Q: What chemical problem does this site pose?

A: The target, a DUF5133 domain-containing protein from an unclassified Streptomyces, offers a helical surface where alanines, leucines and valines lie among charged residues. A nanobody has to cover the nonpolar parts without stranding charges. The structures and changes in binding discussed here are all computed, not measured.

Q: The target sequence is: MITPPPQTLRALLARYAEACVRMLEADTAARRRVVQDTAYTLCVATGTCDIKDALAEADRLLAEGRSDASVRRPGAGRDQAGQTLVA

The starting nanobody is: QVQLQESGGGLVQAGGSLRLSCAASGSSLSFGFMGWYRQAPGKEREQVAGIVGKRRTWYADSVKGRFTISRDNDTVYLQMNSLKPEDTAVYYCAALGTDSSDGEPYGTYWGQGTQVTVSS

Backbone model:
Amino acid sequence: MITPPPQTLRALLARYAEACVRMLEADTAARRRVVQDTAYTLCVATGTCDIKDALAEADRLLAEGRSDASVRRPGAGRDQAGQTLVA
Amino acid sequence: QVQLQESGGGLVQAGGSLRLSCAASGSSLSFGFMGWYRQAPGKEREQVAGIVGKRRTWYADSVKGRFTISRDNDTVYLQMNSLKPEDTAVYYCAALGTDSSDGEPYGTYWGQGTQVTVSS
């Protein structure tokens, strides 16, 4: 079972939140597409079928990381983003 | 029809605290994002805080460390501590609906606002 690193999951959640904020500021087709795209990415990353389930699964995975699921945590050492040590 | 309703506003002295609540009613619709916004007279509405899921929160720099957003199902809260006169505004609850199995676009929802007044 492959799960995304916690740092990646947090970034995906932040992008979804930003998209939602932009939609609340002004409802446009372009902004709605970004909400849909970020929601889809979270669904893929969490192995779920809709955004409600994706958000619940993300919360569970991030809580599991705190409960010492260390072998599954990304970059148990340092930084995972974009570098060869983490891909 | 989904309706958001704020409560908990009022008059408070500088340094004091208030707790705002916002509940959604009249629908089985779920929200992926919920947040608090505020608008002072003559200013643009600005984001105060937001929450995604139960645990991912964000805050405006002007309120970090003083305000805390939290969520219990369809109810979102804003705990406001160490209030300053600059926090005086109408506070709005806002939410974005989820796209369920019906494939409809996400909808935006706003409350009517609750006045918070912080006196010196």

Numbering runs sequentially along each chain, not by an antibody scheme. Swapped residues are always the binder's, and the residues they touch are the target's.

Round one puts glycine in place of Arg55, which lies against Asp59 near Arg66, and valine in place of Leu96, which touches Cys20, Met23 and Val35. How does it rank against the start?

A: They look equivalent in the prediction, so the start stays. Gly55 has no steady contact, and Val96 meets Cys20 and Leu24. Relief from charge repulsion may offset lost packing.

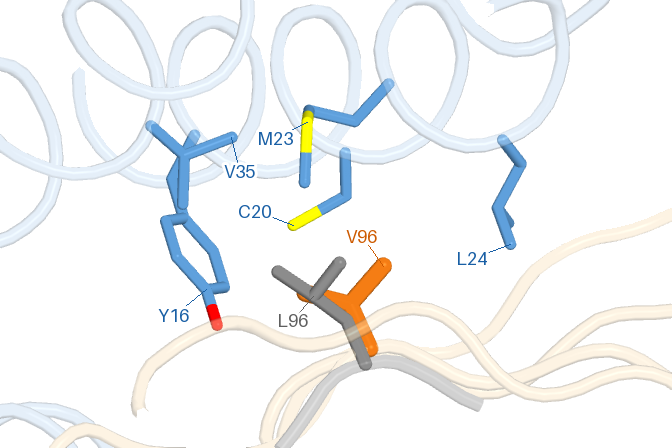
Valine in place of Leu96 near target Cys20, Met23 and Leu24, with the old side chain gray, the new orange and the target blue. Throughout, dashed lines are the polar contacts of just the one model drawn; some don't hold up in repeat predictions, and the text doesn't count them.

Q: Next comes alanine in place of Gly32, which grazes Tyr16 and Leu55, and phenylalanine in place of Tyr106, which rests on Val35 and Gln36. Is this predicted to bind better?

A: No, worse. The binder shifts, Ala32 meets Tyr16 and Ile51, and Phe106 adds Met23 and Arg32. These added contacts don't explain the decline.

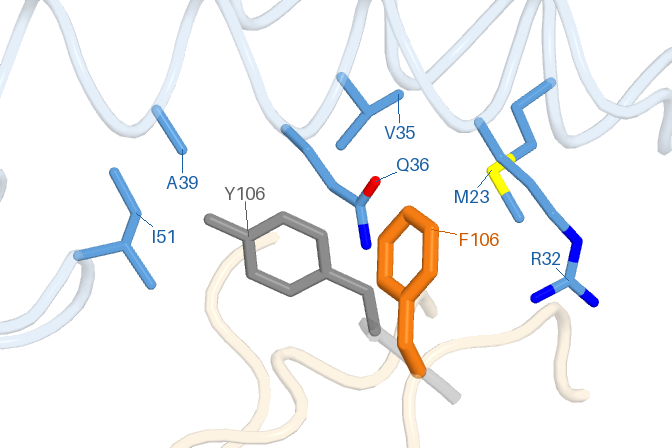
Phenylalanine in place of Tyr106 near target Met23, Arg32, Val35 and Gln36.

Q: Take leucine in place of Gly53, which skims Leu55 and Asp59, and tyrosine in place of Pro105, which touches Arg32. Does that reduce predicted affinity?

A: Yes, greatly, and no reliable complex emerges. Either larger side chain might crowd the target.

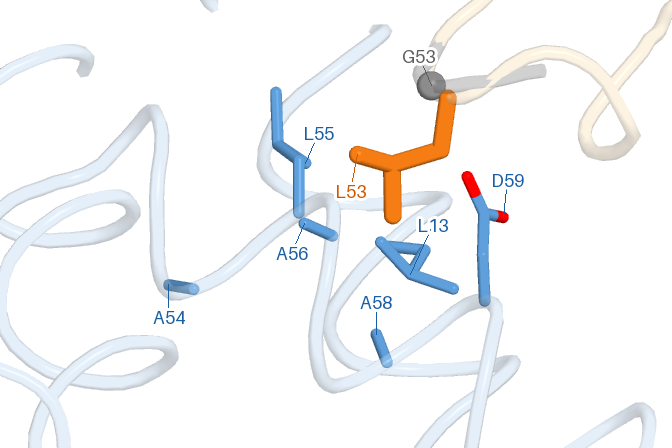
Leucine in place of Gly53, laid onto the earlier pose near target Leu55 and Asp59.

Q: How about arginine in place of Phe33, which covers Ala17, Cys20, Val21 and Leu24, with serine in place of Asp99, barely reaching Asp50 and Ile51? Which design ranks higher?

A: The start is predicted to bind far more strongly, and the variant cannot be placed with confidence. Burying a charge on that nonpolar patch is the likely cost.

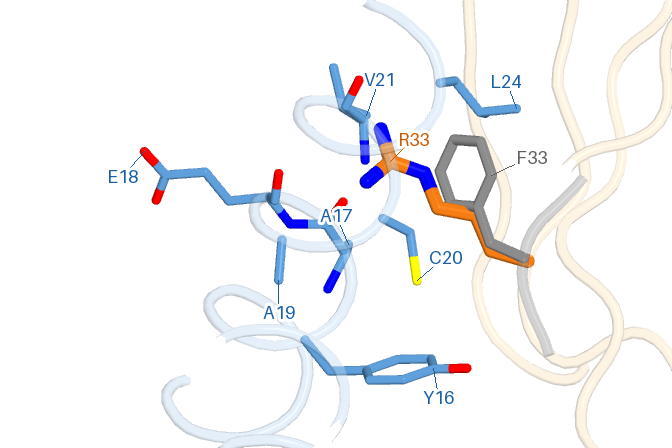
Arginine in place of Phe33, laid onto the earlier pose near target Ala17, Cys20, Val21 and Leu24.

Q: Is binding predicted to improve with leucine in place of Phe33, on that same patch, and isoleucine in place of Trp58, which covers Leu13, Ala14 and Ala17?

A: No, it worsens. In a shifted pose, Leu33 loses Ala17 and Ile58 only brushes it. Smaller side chains probably cover this helix less well than the rings do.

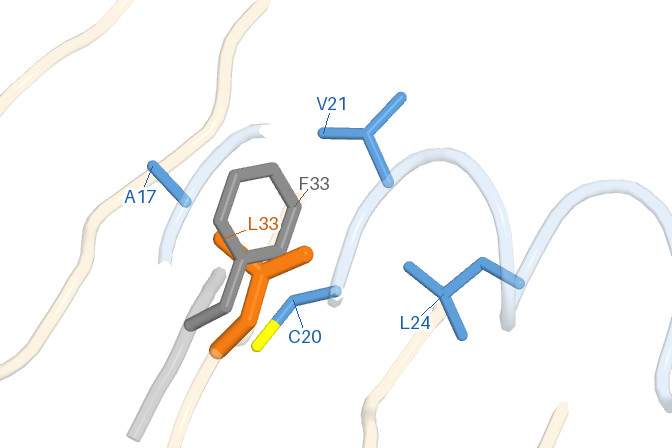
Leucine in place of Phe33 near target Ala17, Cys20, Val21 and Leu24.

Q: Round six has threonine in place of Ser30, which grazes Lys52; isoleucine in place of Arg56, on Arg10 and Leu13; glutamine in place of Leu96, on Cys20, Met23 and Val35; and glutamate in place of Asp99, by Asp50. Does predicted affinity fall?

A: Yes, sharply. The binder moves and Thr30 meets Lys52, but Ile56 keeps only Leu13, Gln96 keeps only Cys20, and Glu99 holds nothing. A polar amide on nonpolar ground is one plausible cause.

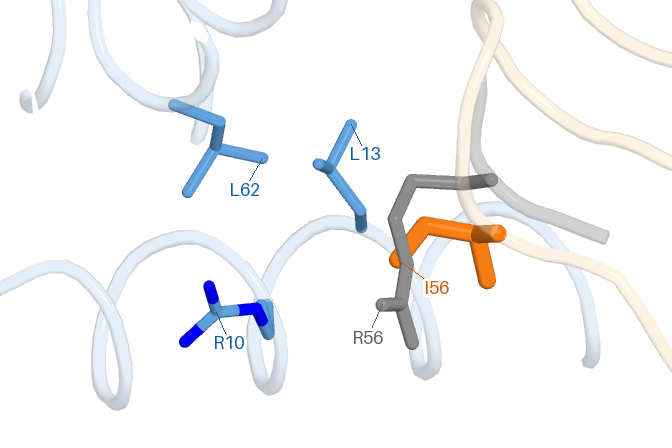
Isoleucine in place of Arg56 near target Arg10, Leu13 and Leu62.

Q: Rank this against the start: valine in place of Arg55, on Asp59; tyrosine in place of Ala95, skimming Leu24; aspartate in place of Leu96, on Cys20, Met23 and Val35; and serine in place of Thr108, on Met23 and Leu24.

A: The start comes out far stronger in the prediction, and the variant finds no dependable pose. Asp96 is a suspect, since burying a carboxylate is costly.

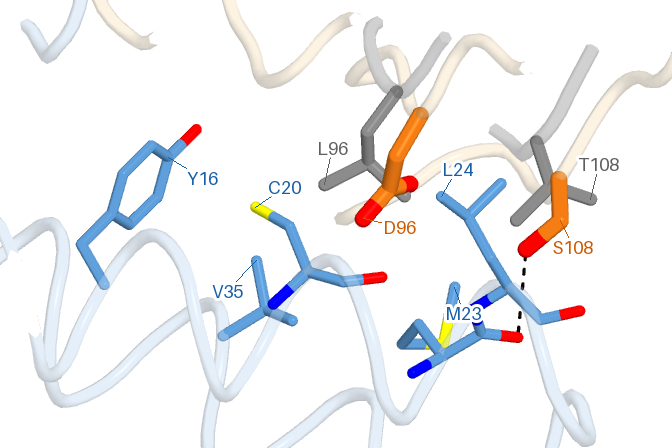
Aspartate in place of Leu96 and serine in place of Thr108 near target Cys20, Met23 and Leu24.

Q: Now alanine in place of Phe33, on its nonpolar patch; phenylalanine in place of Val52, on Tyr16, Ala17 and Leu55; threonine in place of Arg55, on Asp59; and tryptophan in place of Thr108, on Met23 and Leu24. Is it predicted better?

A: No, far worse, with no trustworthy placement. The swaps may hollow out one contact while overfilling others.

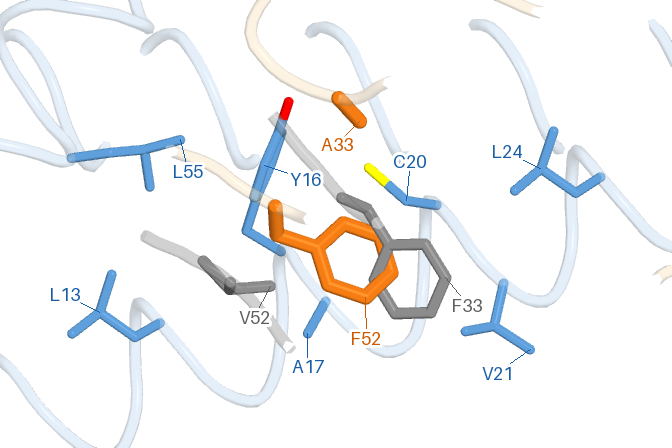
Phenylalanine in place of Val52 and alanine in place of Phe33 near target Tyr16, Ala17 and Cys20.

Q: Does isoleucine in place of Arg55, by Asp59 and Arg66, with valine in place of Leu96, on Cys20, Met23 and Val35, reduce predicted affinity?

A: No, it raises it, and this becomes the best design so far. The pose adjusts, with Ile55 on Asp59 and Leu62, and Val96 on Cys20 and Leu24. Round one differs only in having glycine at 55, so isoleucine's nonpolar packing probably supplies the advantage.

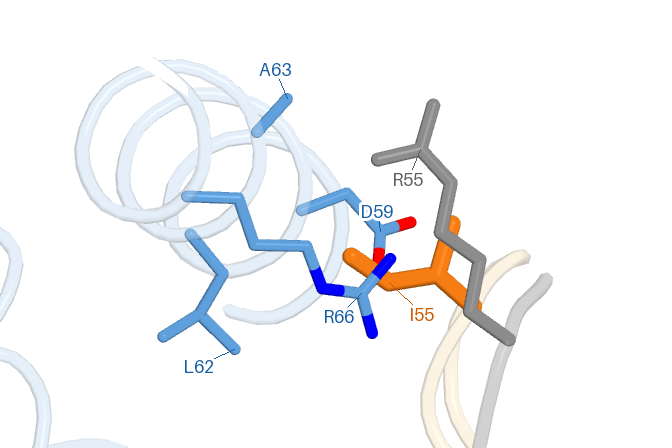
Isoleucine in place of Arg55 near target Asp59, Leu62 and Arg66.

Q: On that design go histidine in place of Gly53, skimming Leu55 and Asp59; proline in place of Arg56, on Arg10, Leu13 and Leu62; threonine in place of Tyr59, grazing Gly82; and aspartate in place of Tyr106, on Val35, Gln36 and Ala39. Which ranks higher?

A: The best design so far is predicted to bind more strongly. His53 hydrogen-bonds to Asp59, but the binder shifts and its Lys54 loses a backbone hydrogen bond to that residue. Pro56 and Thr59 hold nothing, and Asp106 only brushes Arg32. The lost packing probably outweighs the new bond.

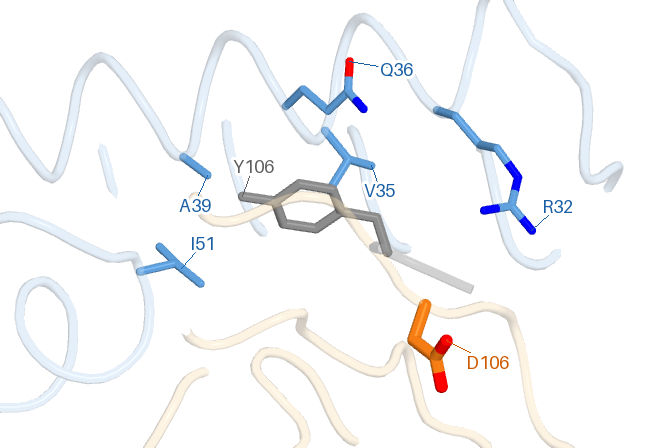
Aspartate in place of Tyr106 near target Arg32, Val35, Gln36 and Ala39.

Q: Consider leucine in place of Ser30, alanine in place of Gly32 and lysine in place of Gly53, where the originals lightly touch Lys52, Tyr16, Leu55 and Asp59 between them. Add asparagine in place of Glu104, which forms a salt bridge with Arg32. Is that predicted better?

A: No, far worse. Leu30 meets Lys52, Ala32 meets Tyr16 and Lys53 meets Leu55, but the salt bridge and the binder's Lys54 bond disappear. Filling the space beside the glycines may displace the binder.

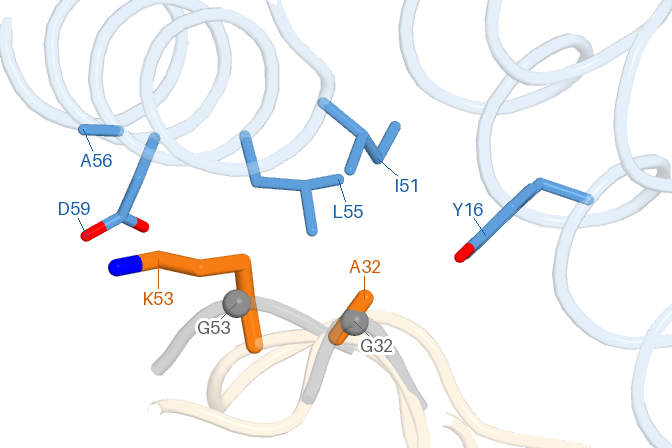
Alanine in place of Gly32 and lysine in place of Gly53 near target Tyr16, Leu55 and Asp59.

Q: Round twelve has phenylalanine in place of Gly32 and methionine in place of Gly53, both skimming Leu55; phenylalanine in place of Tyr59, by Gly82; and isoleucine in place of Val96, on Cys20 and Leu24. Does predicted affinity drop?

A: Yes, steeply. Phe32 and Met53 press on Leu55, Ile96 adds Met23, and Phe59 holds nothing. Again the pose moves and the binder's Lys54 bond breaks, suggesting too little room at the glycines.

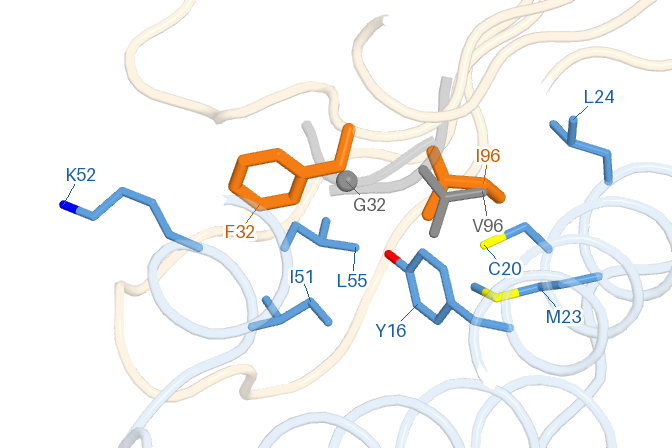
Phenylalanine in place of Gly32 and isoleucine in place of Val96 near target Cys20, Met23, Ile51 and Leu55.

Q: Rank valine in place of Ser30, by Lys52; serine in place of Thr57, without steady contact; tyrosine in place of Val96, on Cys20 and Leu24; and alanine in place of Thr108, on Met23 and Leu24.

A: The best design so far is predicted to be much stronger. Val30 meets Lys52, Ser57 stays free and Ala108 keeps only Leu24. Tyr96 reaches Met23 and Val35, while the binder's Tyr106 loses Val35, Gln36 and Ala39 in a shifted pose. The two rings may compete for space.

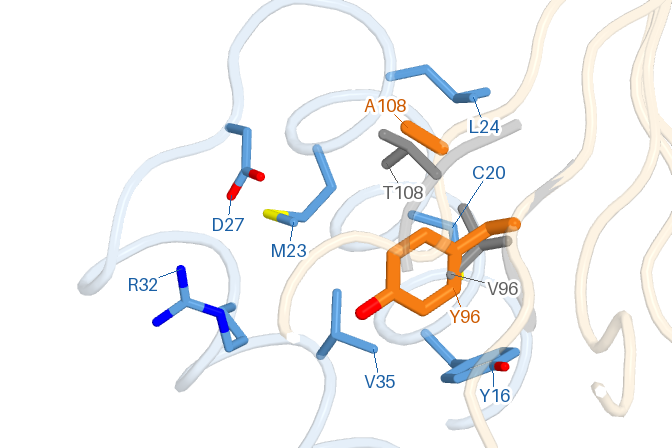
Tyrosine in place of Val96 and alanine in place of Thr108 near target Met23, Leu24 and Val35.

Q: Is binding predicted to improve with threonine in place of Val52, on Leu13, Tyr16 and Ala17, and isoleucine in place of Pro105, grazing Arg32?

A: No, it weakens. The binder shifts, Thr52 loses Leu13, and Ile105 holds nothing. Threonine has nearly valine's shape, but its hydroxyl may suit this nonpolar spot poorly.

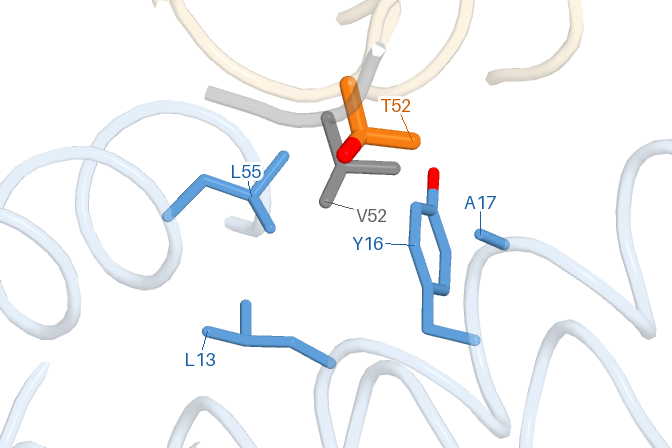
Threonine in place of Val52 near target Leu13, Tyr16 and Ala17.

Q: Next are tyrosine in place of Phe33, on its nonpolar patch; lysine in place of Thr57, without steady contact; isoleucine in place of Ala95, skimming Leu24; and glutamate in place of Asp99, near Asp50. Do they reduce predicted affinity?

A: Yes, greatly. Yet Tyr33 and Ile95 keep the same partners, and Lys57 and Glu99 hold nothing. The binder's Thr98 leaves Ile51, but the contacts hardly explain so large a fall.

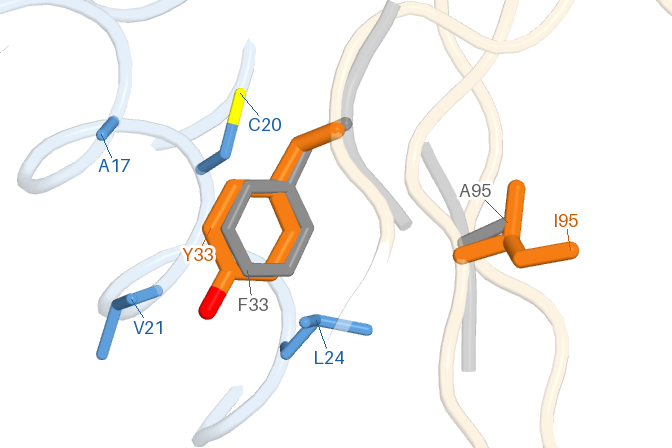
Tyrosine in place of Phe33 and isoleucine in place of Ala95 near target Cys20, Val21 and Leu24.

Q: Take arginine in place of Ile55, on Asp59 and Leu62; phenylalanine in place of Arg56, on Arg10, Leu13 and Leu62; valine in place of Thr98, on Ile51; and glycine in place of Glu104, paired with Arg32. Which design is stronger?

A: Neither, as they are predicted to be equivalent, so nothing carries forward. Arg55 hydrogen-bonds to Asp59, Phe56 covers Arg10, Leu13 and Ala14, Val98 keeps Ile51, and the salt bridge goes. Gains and losses may cancel.

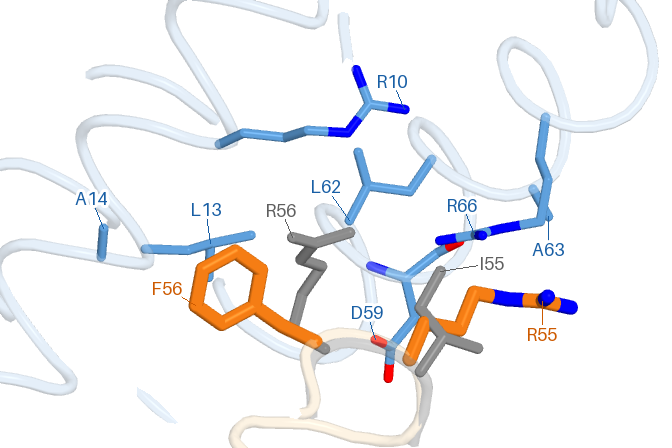
Phenylalanine in place of Arg56 and arginine in place of Ile55 near target Arg10, Leu13 and Asp59.

Q: Now tyrosine in place of Ser30, grazing Lys52; phenylalanine in place of Arg56, on Arg10, Leu13 and Leu62; valine in place of Thr98, on Ile51; and serine in place of Gly107, without steady contact. Is it predicted better?

A: Yes, and it becomes the best design so far. Tyr30 spreads over Ile51, Lys52 and Leu55, while Phe56 covers Arg10, Leu13 and Ala14 without like-charge repulsion. Val98 and Ser107 only brush Ile51 and Met23, respectively. The rings plausibly help, though no swap is isolated.

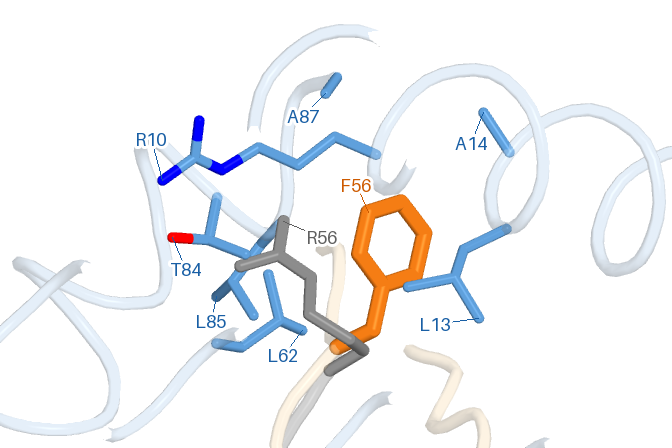
Phenylalanine in place of Arg56 near target Arg10, Leu13 and Ala14.

Q: On that design go asparagine in place of Thr57, isoleucine in place of Val98, isoleucine in place of Pro105 and glutamate in place of Tyr109. The originals just graze Thr84, Ile51, Arg32 and Leu24, respectively. Does predicted affinity decrease?

A: No, it stays about level, so the swaps are dropped. Asn57 and Ile105 hold nothing, while Ile98 and Glu109 still only graze their partners. These positions seem peripheral.

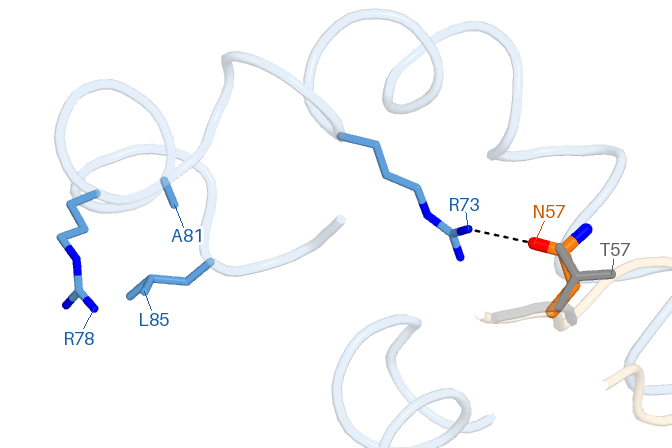
Asparagine in place of Thr57 near target Arg73, Arg78, Ala81 and Leu85.

Q: Which design is best overall?

A: The one from round seventeen, carrying Tyr30, Ile55, Phe56, Val96, Val98 and Ser107. It is predicted to bind far better than the start, with a confidently modelled interface.

Its sequence is: QVQLQESGGGLVQAGGSLRLSCAASGSSLYFGFMGWYRQAPGKEREQVAGIVGKIFTWYADSVKGRFTISRDNDTVYLQMNSLKPEDTAVYYCAAVGVDSSDGEPYSTYWGQGTQVTVSS

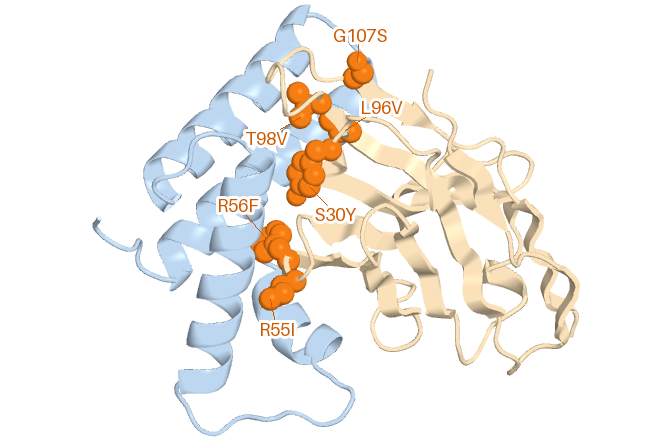
The final complex, with the target pale blue, the binder pale orange and side chains that differ from the start as orange spheres.

Q: What does this target want from a binder?

A: The predictions favor close-fitting nonpolar cover. The binder's Phe33 and Val96 sit on the patch around target Cys20 and Leu24, flanked by its Tyr106, Thr108 and Trp110. Its Val52, Phe56 and Trp58 cover the target from Arg10 to Ala17. A ring at binder position 30 spans target Ile51, Lys52 and Leu55, while isoleucine at 55 reaches target Leu62. Backbone hydrogen bonds from the binder's Lys54 and Ile55 hold target Asp59.

The predictions disfavor anything larger than glycine at binder positions 32 and 53, charged or polar groups at 33, 52 and 96, bulky rings at 52 and 96, and removing the rings at 33, 58 and 106. These swaps all come in combinations, so each warning is an inference.